Substitutions in a helical minibinder against a thioesterase domain-containing protein

The target is a thioesterase domain-containing protein from Hyphomicrobiales, and the sequence used here may represent just one of its domains. The binding site lies near its N-terminus, where a helix, a strand and the adjoining loops form a shared surface. All structures and outcomes described here are computed predictions, and none comes from an experiment.

The target sequence is: MAGLETRDPNWIQKTLQTFNSAAYIRDLGCRLIDIEPGRVVTELDLAGRHLQQNGYVHAGVQAAIADHTAGTACITLTTPSQIILSIELKLSLMVAARGEKLICRGEVLKAGSRVSFAEAKVYAVESGRERLVSHATVSLAVVEKQPG

The starting minibinder, of 94 residues, is: SIEELKGLSGPEDKKILKLMKEQEENMQEFYKLYDSLKNKKKFRKILKELKKAFKKYQKTVKKNKELLKKNGAVPVFTDDVKVVLRVIIRKIKQ

Structure prediction before any mutation:
């Protein structure tokens, strides 16, 4: 609860616009599903282009959605003038991922004035069942957006 | 998006463009009602209309997804309107 308060009266629209403006995430097909102060849920419908050479979900796909989901969770707590830039992403690939889609749940662990810490849990849905397949910890810079 | 459809010119293409415009109009109706929630005196009435506008919007999204798939297009739509509604409903329950 402490540190998980919104600081932008338009935080919903800022979060939606920030998430949707990432061309890489859009091309990947990742969709925003839910937002709360400090918490974000995303989904990715899996296609052949997401697979590595053995038919499992590529680690890069999981890293991309985990990073963006965690970063978007941090955005919910920023002022109108602040942006979020990833500093470090550590992804632990615990289970070979396969199925029809990924669900990623991101959560802010600490909303600092200059650095925030977040995590993201990636689940694979196979035959309607969710299974945790990877986990990310992310440290992020909280930076004032420069004019122009 | 409408920009992704600019290369379409046949009779089926015109149907897609009409549905995309209808979808956008329904989305704007939803957001207009969302903006009106600042008026607490009409909150329950506006919420009821917002839910109706959401259903109307979702119906046009579904029609457009089906039509784009039939024409070999890969539909890319955000769930932003659903996310906004979900956030609002959660705040009411608190």
């Amino acid at each position: 609860m402490a540190g998980l308060e919104t600081r932008d009266p338009n935080w919903i629209q800022k979060t939606l616009q920030t998430f949707n403006s990432a061309a890489y995430i859009r091309d990947l097909g990742c969709r925003l599903i839910d937002i709360e102060p400090g918490r974000v849920v995303t989904e990715l419908d899996l296609a052949g282009r997401h697979l590595q050479q053995n038919g499992y979900v590529h680690a890069g796909v999981q890293a991309a959605i985990a990073d963006h989901t965690a970063g978007t969770a941090c955005i919910t707590l920023t002022t109108p003038s602040q942006i979020i830039l990833s500093i470090e992403l550590k992804l632990s690939l615990m289970v070979a991922a396969r199925g029809e889609k990924l669900i990623c749940r991101g959560e802010v662990l600490k909303a600092g004035s200059r650095v925030s810490f977040a995590e993201a849990k990636v689940y694979a849905v196979e035959s309607g069942r969710e299974r945790l397949v990877s986990h990310a910890t992310v440290s992020l810079a909280v930076v004032e957006k420069q004019p122009g | 998006s409408i920009e992704e459809l600019k290369g379409l010119s046949g009779p089926e293409d015109k149907k897609i463009l009409k549905l995309m415009k209808e979808q956008e109009e329904n989305m704007q109706e939803f957001y207009k009602l969302y903006d009106s929630l600042k008026n607490k005196k009409k909150f329950r009435k506006i919420l009821k209309e917002l839910k109706k506008a959401f259903k109307k919007y979702q119906k046009t999204v579904k029609k457009n997804k089906e039509l784009l798939k039939k024409n070999g297009a890969v539909p890319v739509f955000t769930d932003d309107v659903k996310v906004v509604l979900r956030v609002i409903i959660r705040k009411i329950k608190q």

On the target, the helix contributes Trp11, Ile12, Gln13, Leu16 and Asn20, and the strand runs from Arg31 to Glu36, mixing hydrophobic and charged residues. The starting binder meets this surface with its fourth helix. Each mutant is built from, and compared with, the best design so far, called the reference.

The first mutant is D80Y/R86H. Binder Asp80 lies against target Leu16 and hydrogen-bonds to Asn20, while binder Arg86 rests on target Asp34 and hydrogen-bonds to the backbone of Ile33. The mutant scores far below the reference, and no reliable binding arrangement emerges. Tyrosine may be too bulky and histidine too short to preserve these bonds, but their effects cannot be separated.

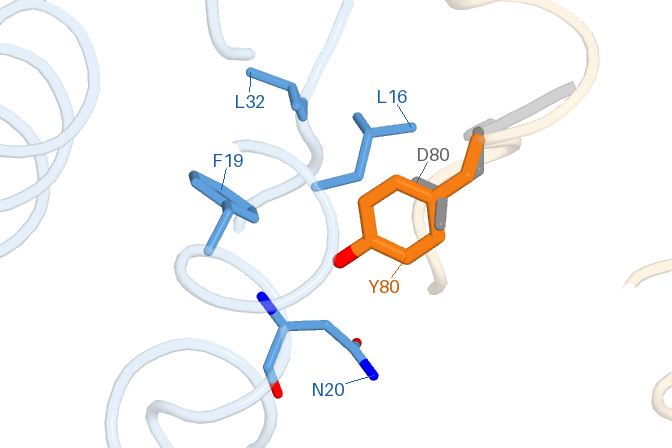
D80Y beside target Leu16, Phe19, Asn20 and Leu32, with the old side chain in gray, the new one in orange and target residues in blue. Throughout, dashed lines are the polar contacts of just the one model drawn; a bond that most other predictions lack is treated as absent in the text.

In N39D/V83I, binder Asn39 is a loop residue with no lasting target contact, whereas Val83 sits among target Leu16, Ile33, Asp34 and Ile35. This mutant is predicted to bind more tightly and becomes the reference. Ile83 keeps Leu16, Ile33 and Ile35 and exchanges Asp34 for Leu32, and binder Arg86 gains a salt bridge to target Asp34. Isoleucine's extra carbon plausibly fills this hydrophobic patch better, although Asp39, still without a steady contact, could contribute indirectly.

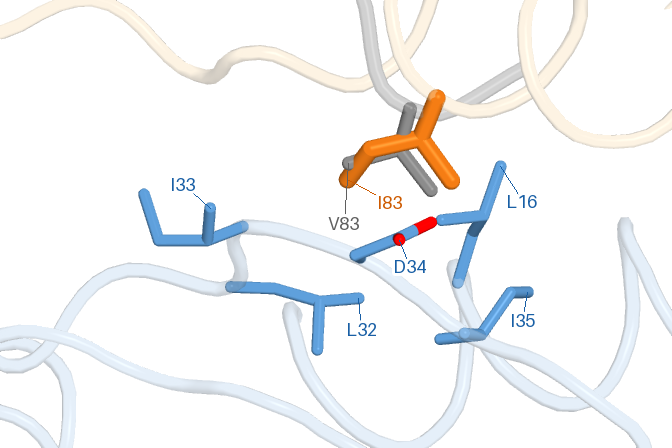
V83I among target Leu16, Leu32, Ile33, Asp34 and Ile35.

I83R replaces that isoleucine, which touches target Leu16, Leu32, Ile33 and Ile35. The substitution is predicted to be severely damaging. The binder cannot be placed with confidence, probably because a long, charged side chain gives up water among these hydrophobic residues and receives little in return.

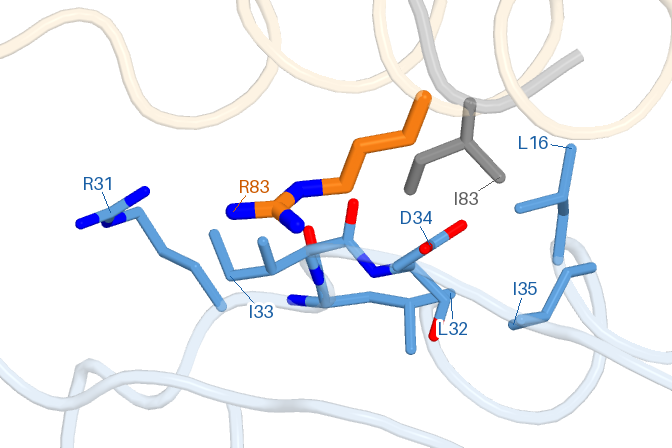
I83R laid onto the earlier design's pose, near target Leu16 and Arg31 to Ile35.

F77W/I83F changes binder Phe77, which only grazes target Arg31, together with Ile83 in the same hydrophobic patch. The modelled interaction gets much weaker, and the geometry of the complex becomes uncertain. A rigid ring at position 83 may not fit where a branched aliphatic group does, though the tryptophan could also be responsible.

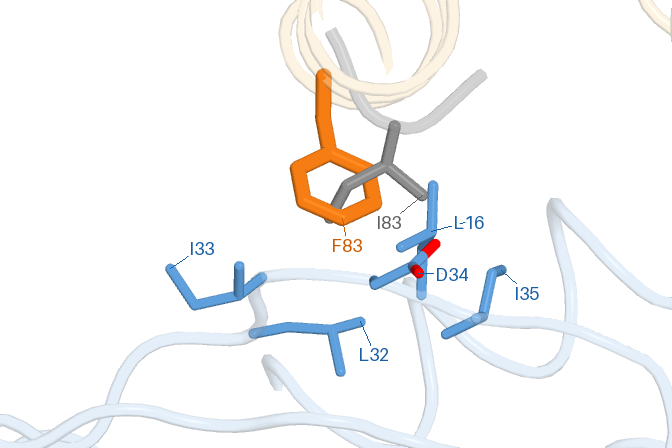
I83F with target Leu16, Leu32, Ile33, Asp34 and Ile35.

R90K concerns a binder arginine that forms a salt bridge with target Asp34, hydrogen-bonds to the backbone of Ile35 and leans on Glu36. The mutant is predicted to bind more weakly. Lys90 pairs with both Asp34 and Glu36 but loses the backbone bond. Positive charge alone thus seems insufficient: arginine's broad guanidinium group can engage a carboxylate and a backbone carbonyl together more readily than lysine's single amino group.

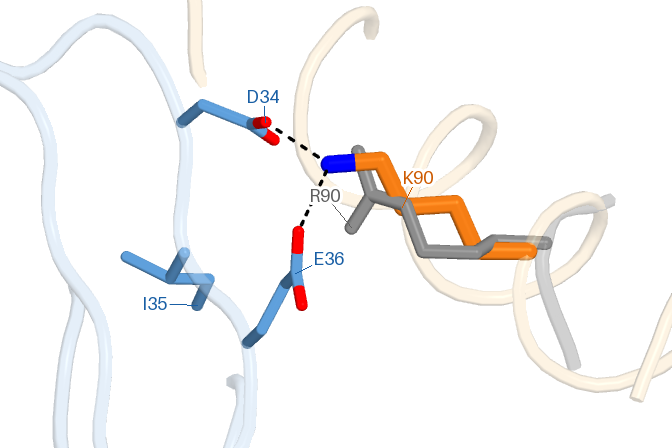
R90K beside target Asp34, Ile35 and Glu36.

T78M alters a threonine of the binder's fourth helix that just brushes target Asn20. It is predicted to be highly advantageous, and this mutant becomes the reference, retaining N39D/V83I. Met78 itself makes no steady contact with the target. Instead the binder's first helix engages, with Tyr31 against target Ile12 and Gln13 and Tyr34 against target Trp11. Meanwhile binder Arg86 loses its salt bridge, and Val87 loses target Trp11 and Ile35. Methionine may alter how the binder's helices sit together, but the contacts do not reveal the mechanism.

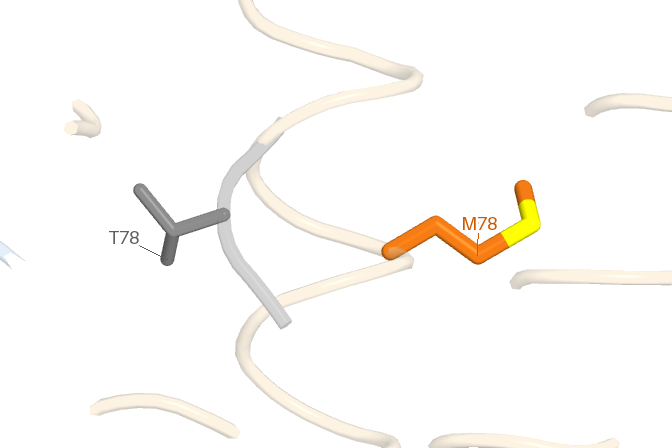
T78M with the old binder laid onto the new pose, where no target residue is close enough to be drawn.

V87N replaces a binder valine that now rests on target Ile12. The result falls far below the reference. Asn87 touches target Trp11 and Ile12 and hydrogen-bonds to the backbone of Ile35, and further contacts appear, including a salt bridge from binder Arg90 to target Glu36. However, binder Tyr34 leaves target Trp11 and binder Val76 leaves target Asn20. Those losses, and the cost of burying a polar amide among hydrophobic groups, may outweigh the additions.

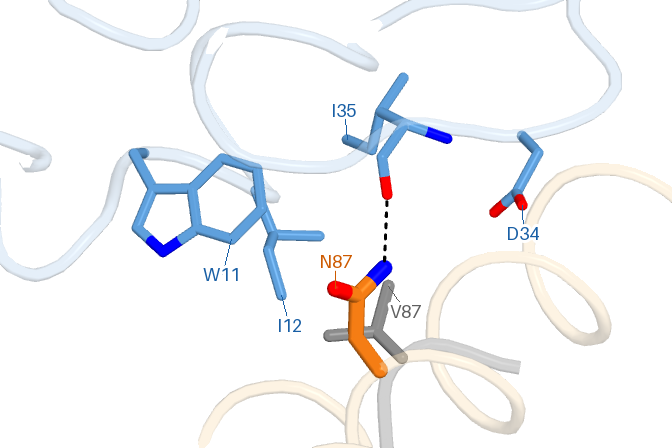
V87N near target Trp11, Ile12, Asp34 and Ile35.

In E24D/V76N, binder Glu24 has only a marginal contact with target Gln13, and Val76 lies against target Asn20. The pair is expected to hurt greatly, leaving no dependable model of the complex. Both new residues favor helices less than glutamate does, and asparagine removes a nonpolar contact, so either could be at fault.

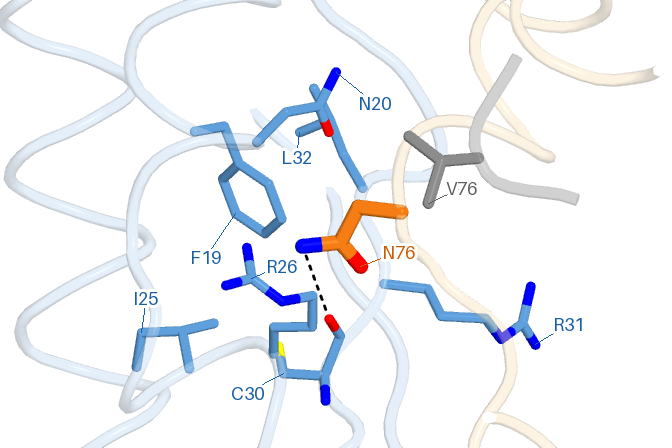
V76N with nearby target residues, including Phe19, Asn20, Arg26 and Leu32.

I16V/F30M changes the binder's first helix, where Ile16 has no stable target contact and Phe30 presses on target Ile12. Predicted binding is much weaker. Neither new residue holds a contact, and binder Val76 loses target Asn20, although Val87 regains target Trp11 and Ile35. Loss of the ring against Ile12 is a likely cause, but the smaller Val16 might also loosen the binder's fold.

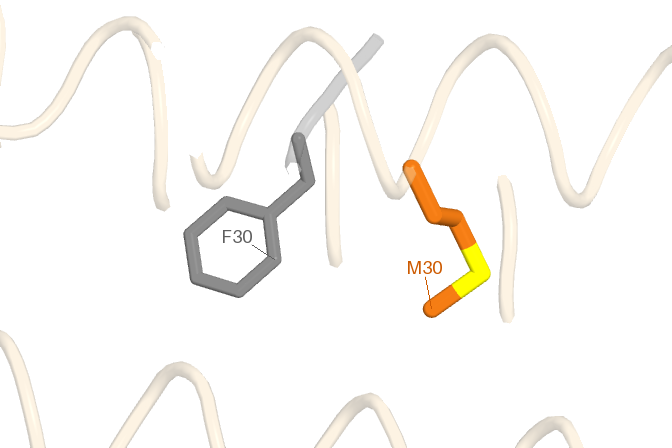
F30M with the old binder laid onto the new pose, with no target residue near enough to appear.

I83R is next made in the reference carrying Met78, where Ile83 still contacts target Leu16, Leu32, Ile33 and Ile35. The modelled interaction weakens sharply. Again no credible placement is found, suggesting that the added first-helix contacts cannot compensate for a charge in this patch.

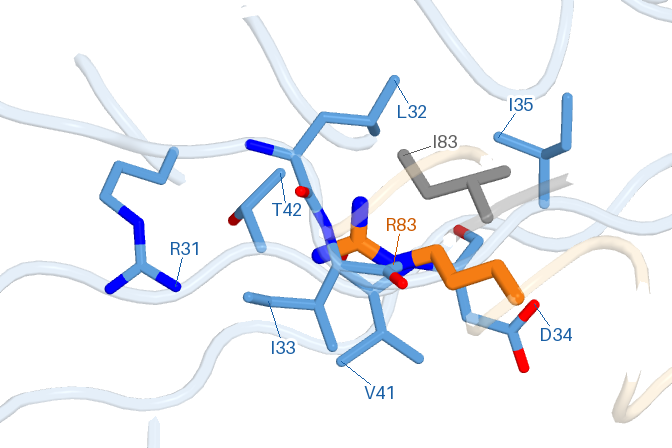
I83R laid onto the earlier design's pose, beside target Arg31 to Ile35, Val41 and Thr42.

V76H changes, on its own, the binder valine that meets target Asn20. It scores below the reference. His76 still touches Asn20, while binder Tyr34 trades its packing on target Trp11 for a hydrogen bond and Val87 picks up Trp11. The larger, more polar ring may nudge the binder into a less favorable position.

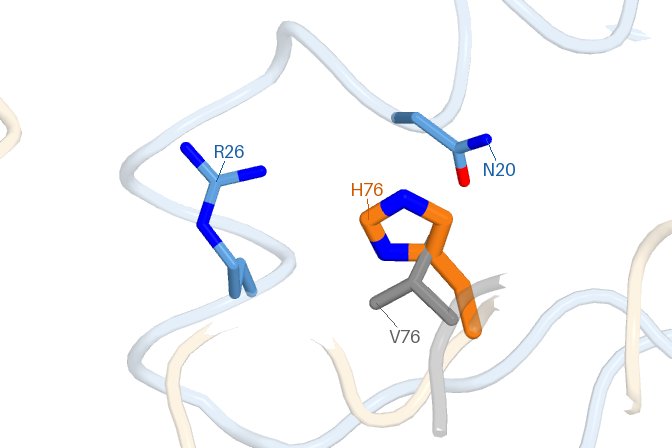
V76H next to target Asn20 and Arg26.

N26W replaces an asparagine in the binder's first helix that has no persistent contact with the target. The substitution is predicted to be tolerated, with essentially no change, and is not carried forward. Trp26 also stays clear of the target, so its large surface apparently adds nothing to the interface.

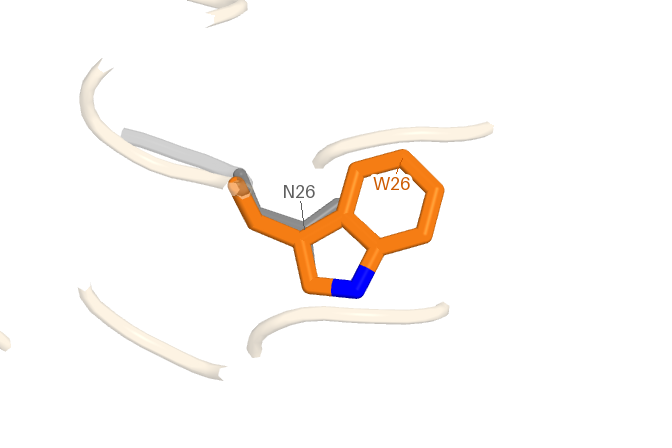
N26W, with no target residue close enough to be drawn.

Q28Y/D79W involves binder Gln28, which skims target Gln13, and Asp79, which forms a salt bridge with target Arg31. This mutant is predicted to bind far more weakly, and its position on the target is unresolved. Tryptophan cannot preserve the charge pair, which is a plausible explanation, though the added bulk at position 28 may matter too.

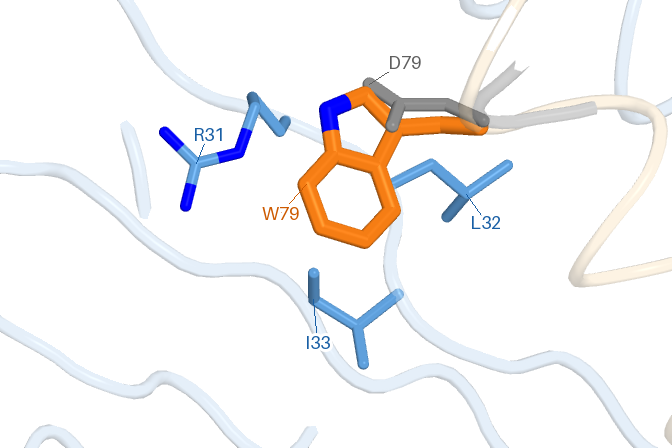
D79W beside target Arg31, Leu32 and Ile33.

R90M returns to the binder arginine that engages target Asp34, Glu36 and the Ile35 backbone. It is expected to hurt substantially. Met90 makes no sustained contact, since it is long but has neither a charge nor a hydrogen-bond donor. Together with the lysine mutant, this suggests that both properties matter here.

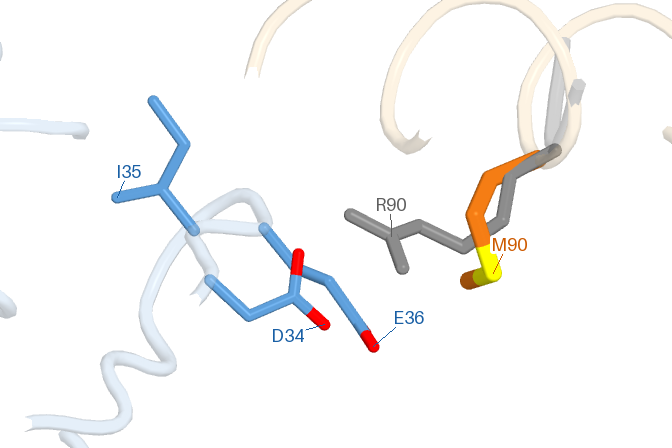
R90M near target Asp34, Ile35 and Glu36.

Y31M replaces the binder tyrosine lying across target Ile12 and Gln13. The mutant scores well below the reference, by a wide margin, and yields no trustworthy complex. Because this substitution stands alone, it points to Tyr31 as an important residue, probably because a flexible methionine cannot reproduce its flat surface against the target helix.

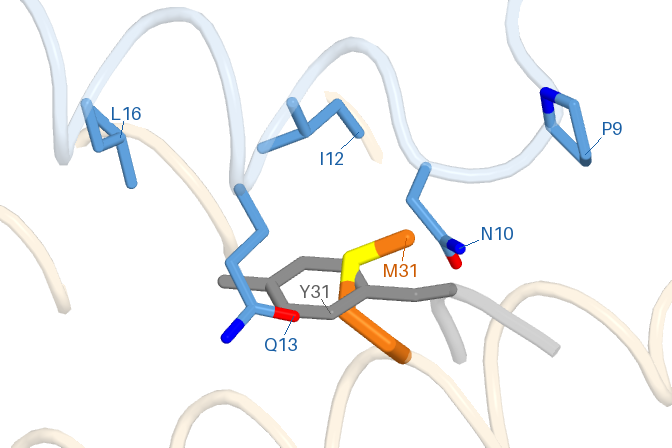
Y31M facing target Pro9, Asn10, Ile12, Gln13 and Leu16.

E24S shortens the binder glutamate at the fringe of target Gln13. The modelled interaction is about unchanged, and the reference stays as it is. Ser24 has no steady contact, so the glutamate appears dispensable. This makes V76N the likelier source of the damage in E24D/V76N, although aspartate was never tested alone.

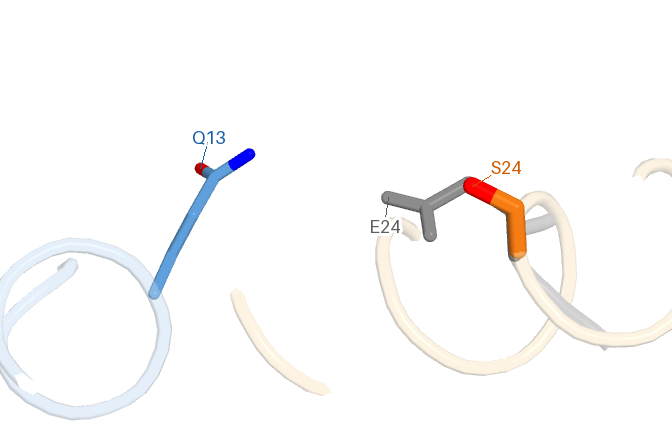
E24S near target Gln13.

F30Y/R90W changes binder Phe30, on target Ile12, and Arg90, on target Asp34, Ile35 and Glu36. The combination is predicted to be very damaging, with no well-defined binding mode. Losing Arg90 could suffice, given the other substitutions at that position, so the effect of a hydroxyl at position 30 remains unknown.

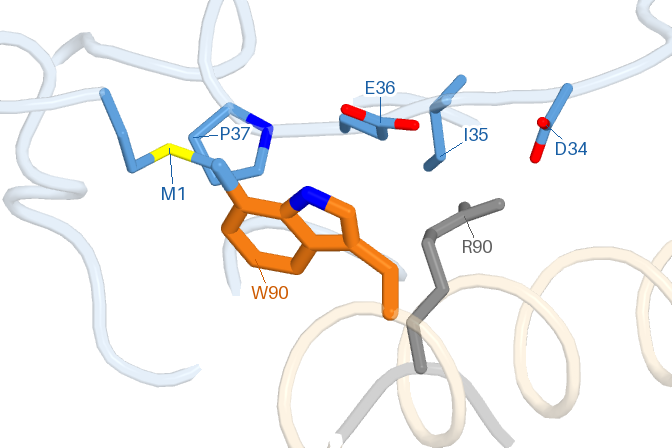
R90W with target Met1, Asp34, Ile35, Glu36 and Pro37.

The best design overall carries N39D/T78M/V83I. It is predicted to bind much more tightly than the starting binder, and its interface is modelled with confidence.

Its sequence is: SIEELKGLSGPEDKKILKLMKEQEENMQEFYKLYDSLKDKKKFRKILKELKKAFKKYQKTVKKNKELLKKNGAVPVFMDDVKIVLRVIIRKIKQ

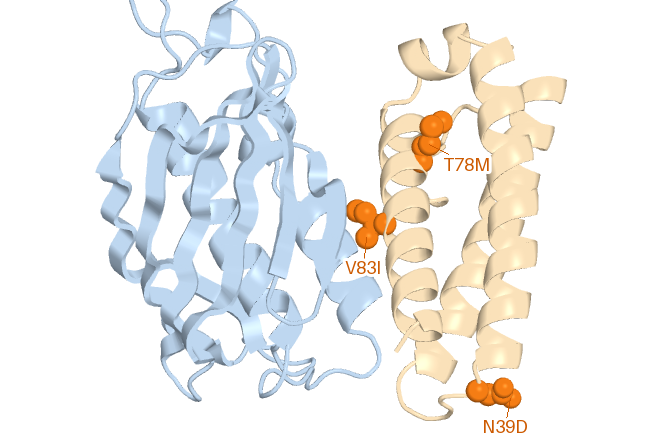
The final complex, with the target in pale blue, the binder in pale orange and the side chains that differ from the start as orange spheres.

The predictions favor a binder that covers both the target's helix and its strand. At the centre, binder position 83 suits a branched aliphatic residue, best isoleucine among those tried, against target Leu16, Leu32, Ile33 and Ile35. Binder Phe30, Tyr31 and Tyr34 supply aromatic surfaces for target Trp11, Ile12 and Gln13, with the clearest evidence for Tyr31. Small nonpolar valines suit position 87, on target Ile12, and position 76, on target Asn20. Methionine is strongly favored at position 78, apparently through an indirect effect.

Around this core, the predictions favor arginine at binder position 90, to reach both target Asp34 and the Ile35 backbone. Binder Asp79 pairs with target Arg31, Asp80 bonds to target Asn20 and Arg86 bonds to the target's Ile33 backbone; these are worth retaining, although each was changed only alongside another residue. Binder positions 24 and 26 appear permissive. The changes to avoid are a charge at 83, polar residues at 76 or 87, loss of the ring at 31 and replacement of Arg90, with more tentative evidence against bulky aromatics at 79, 80 and 83.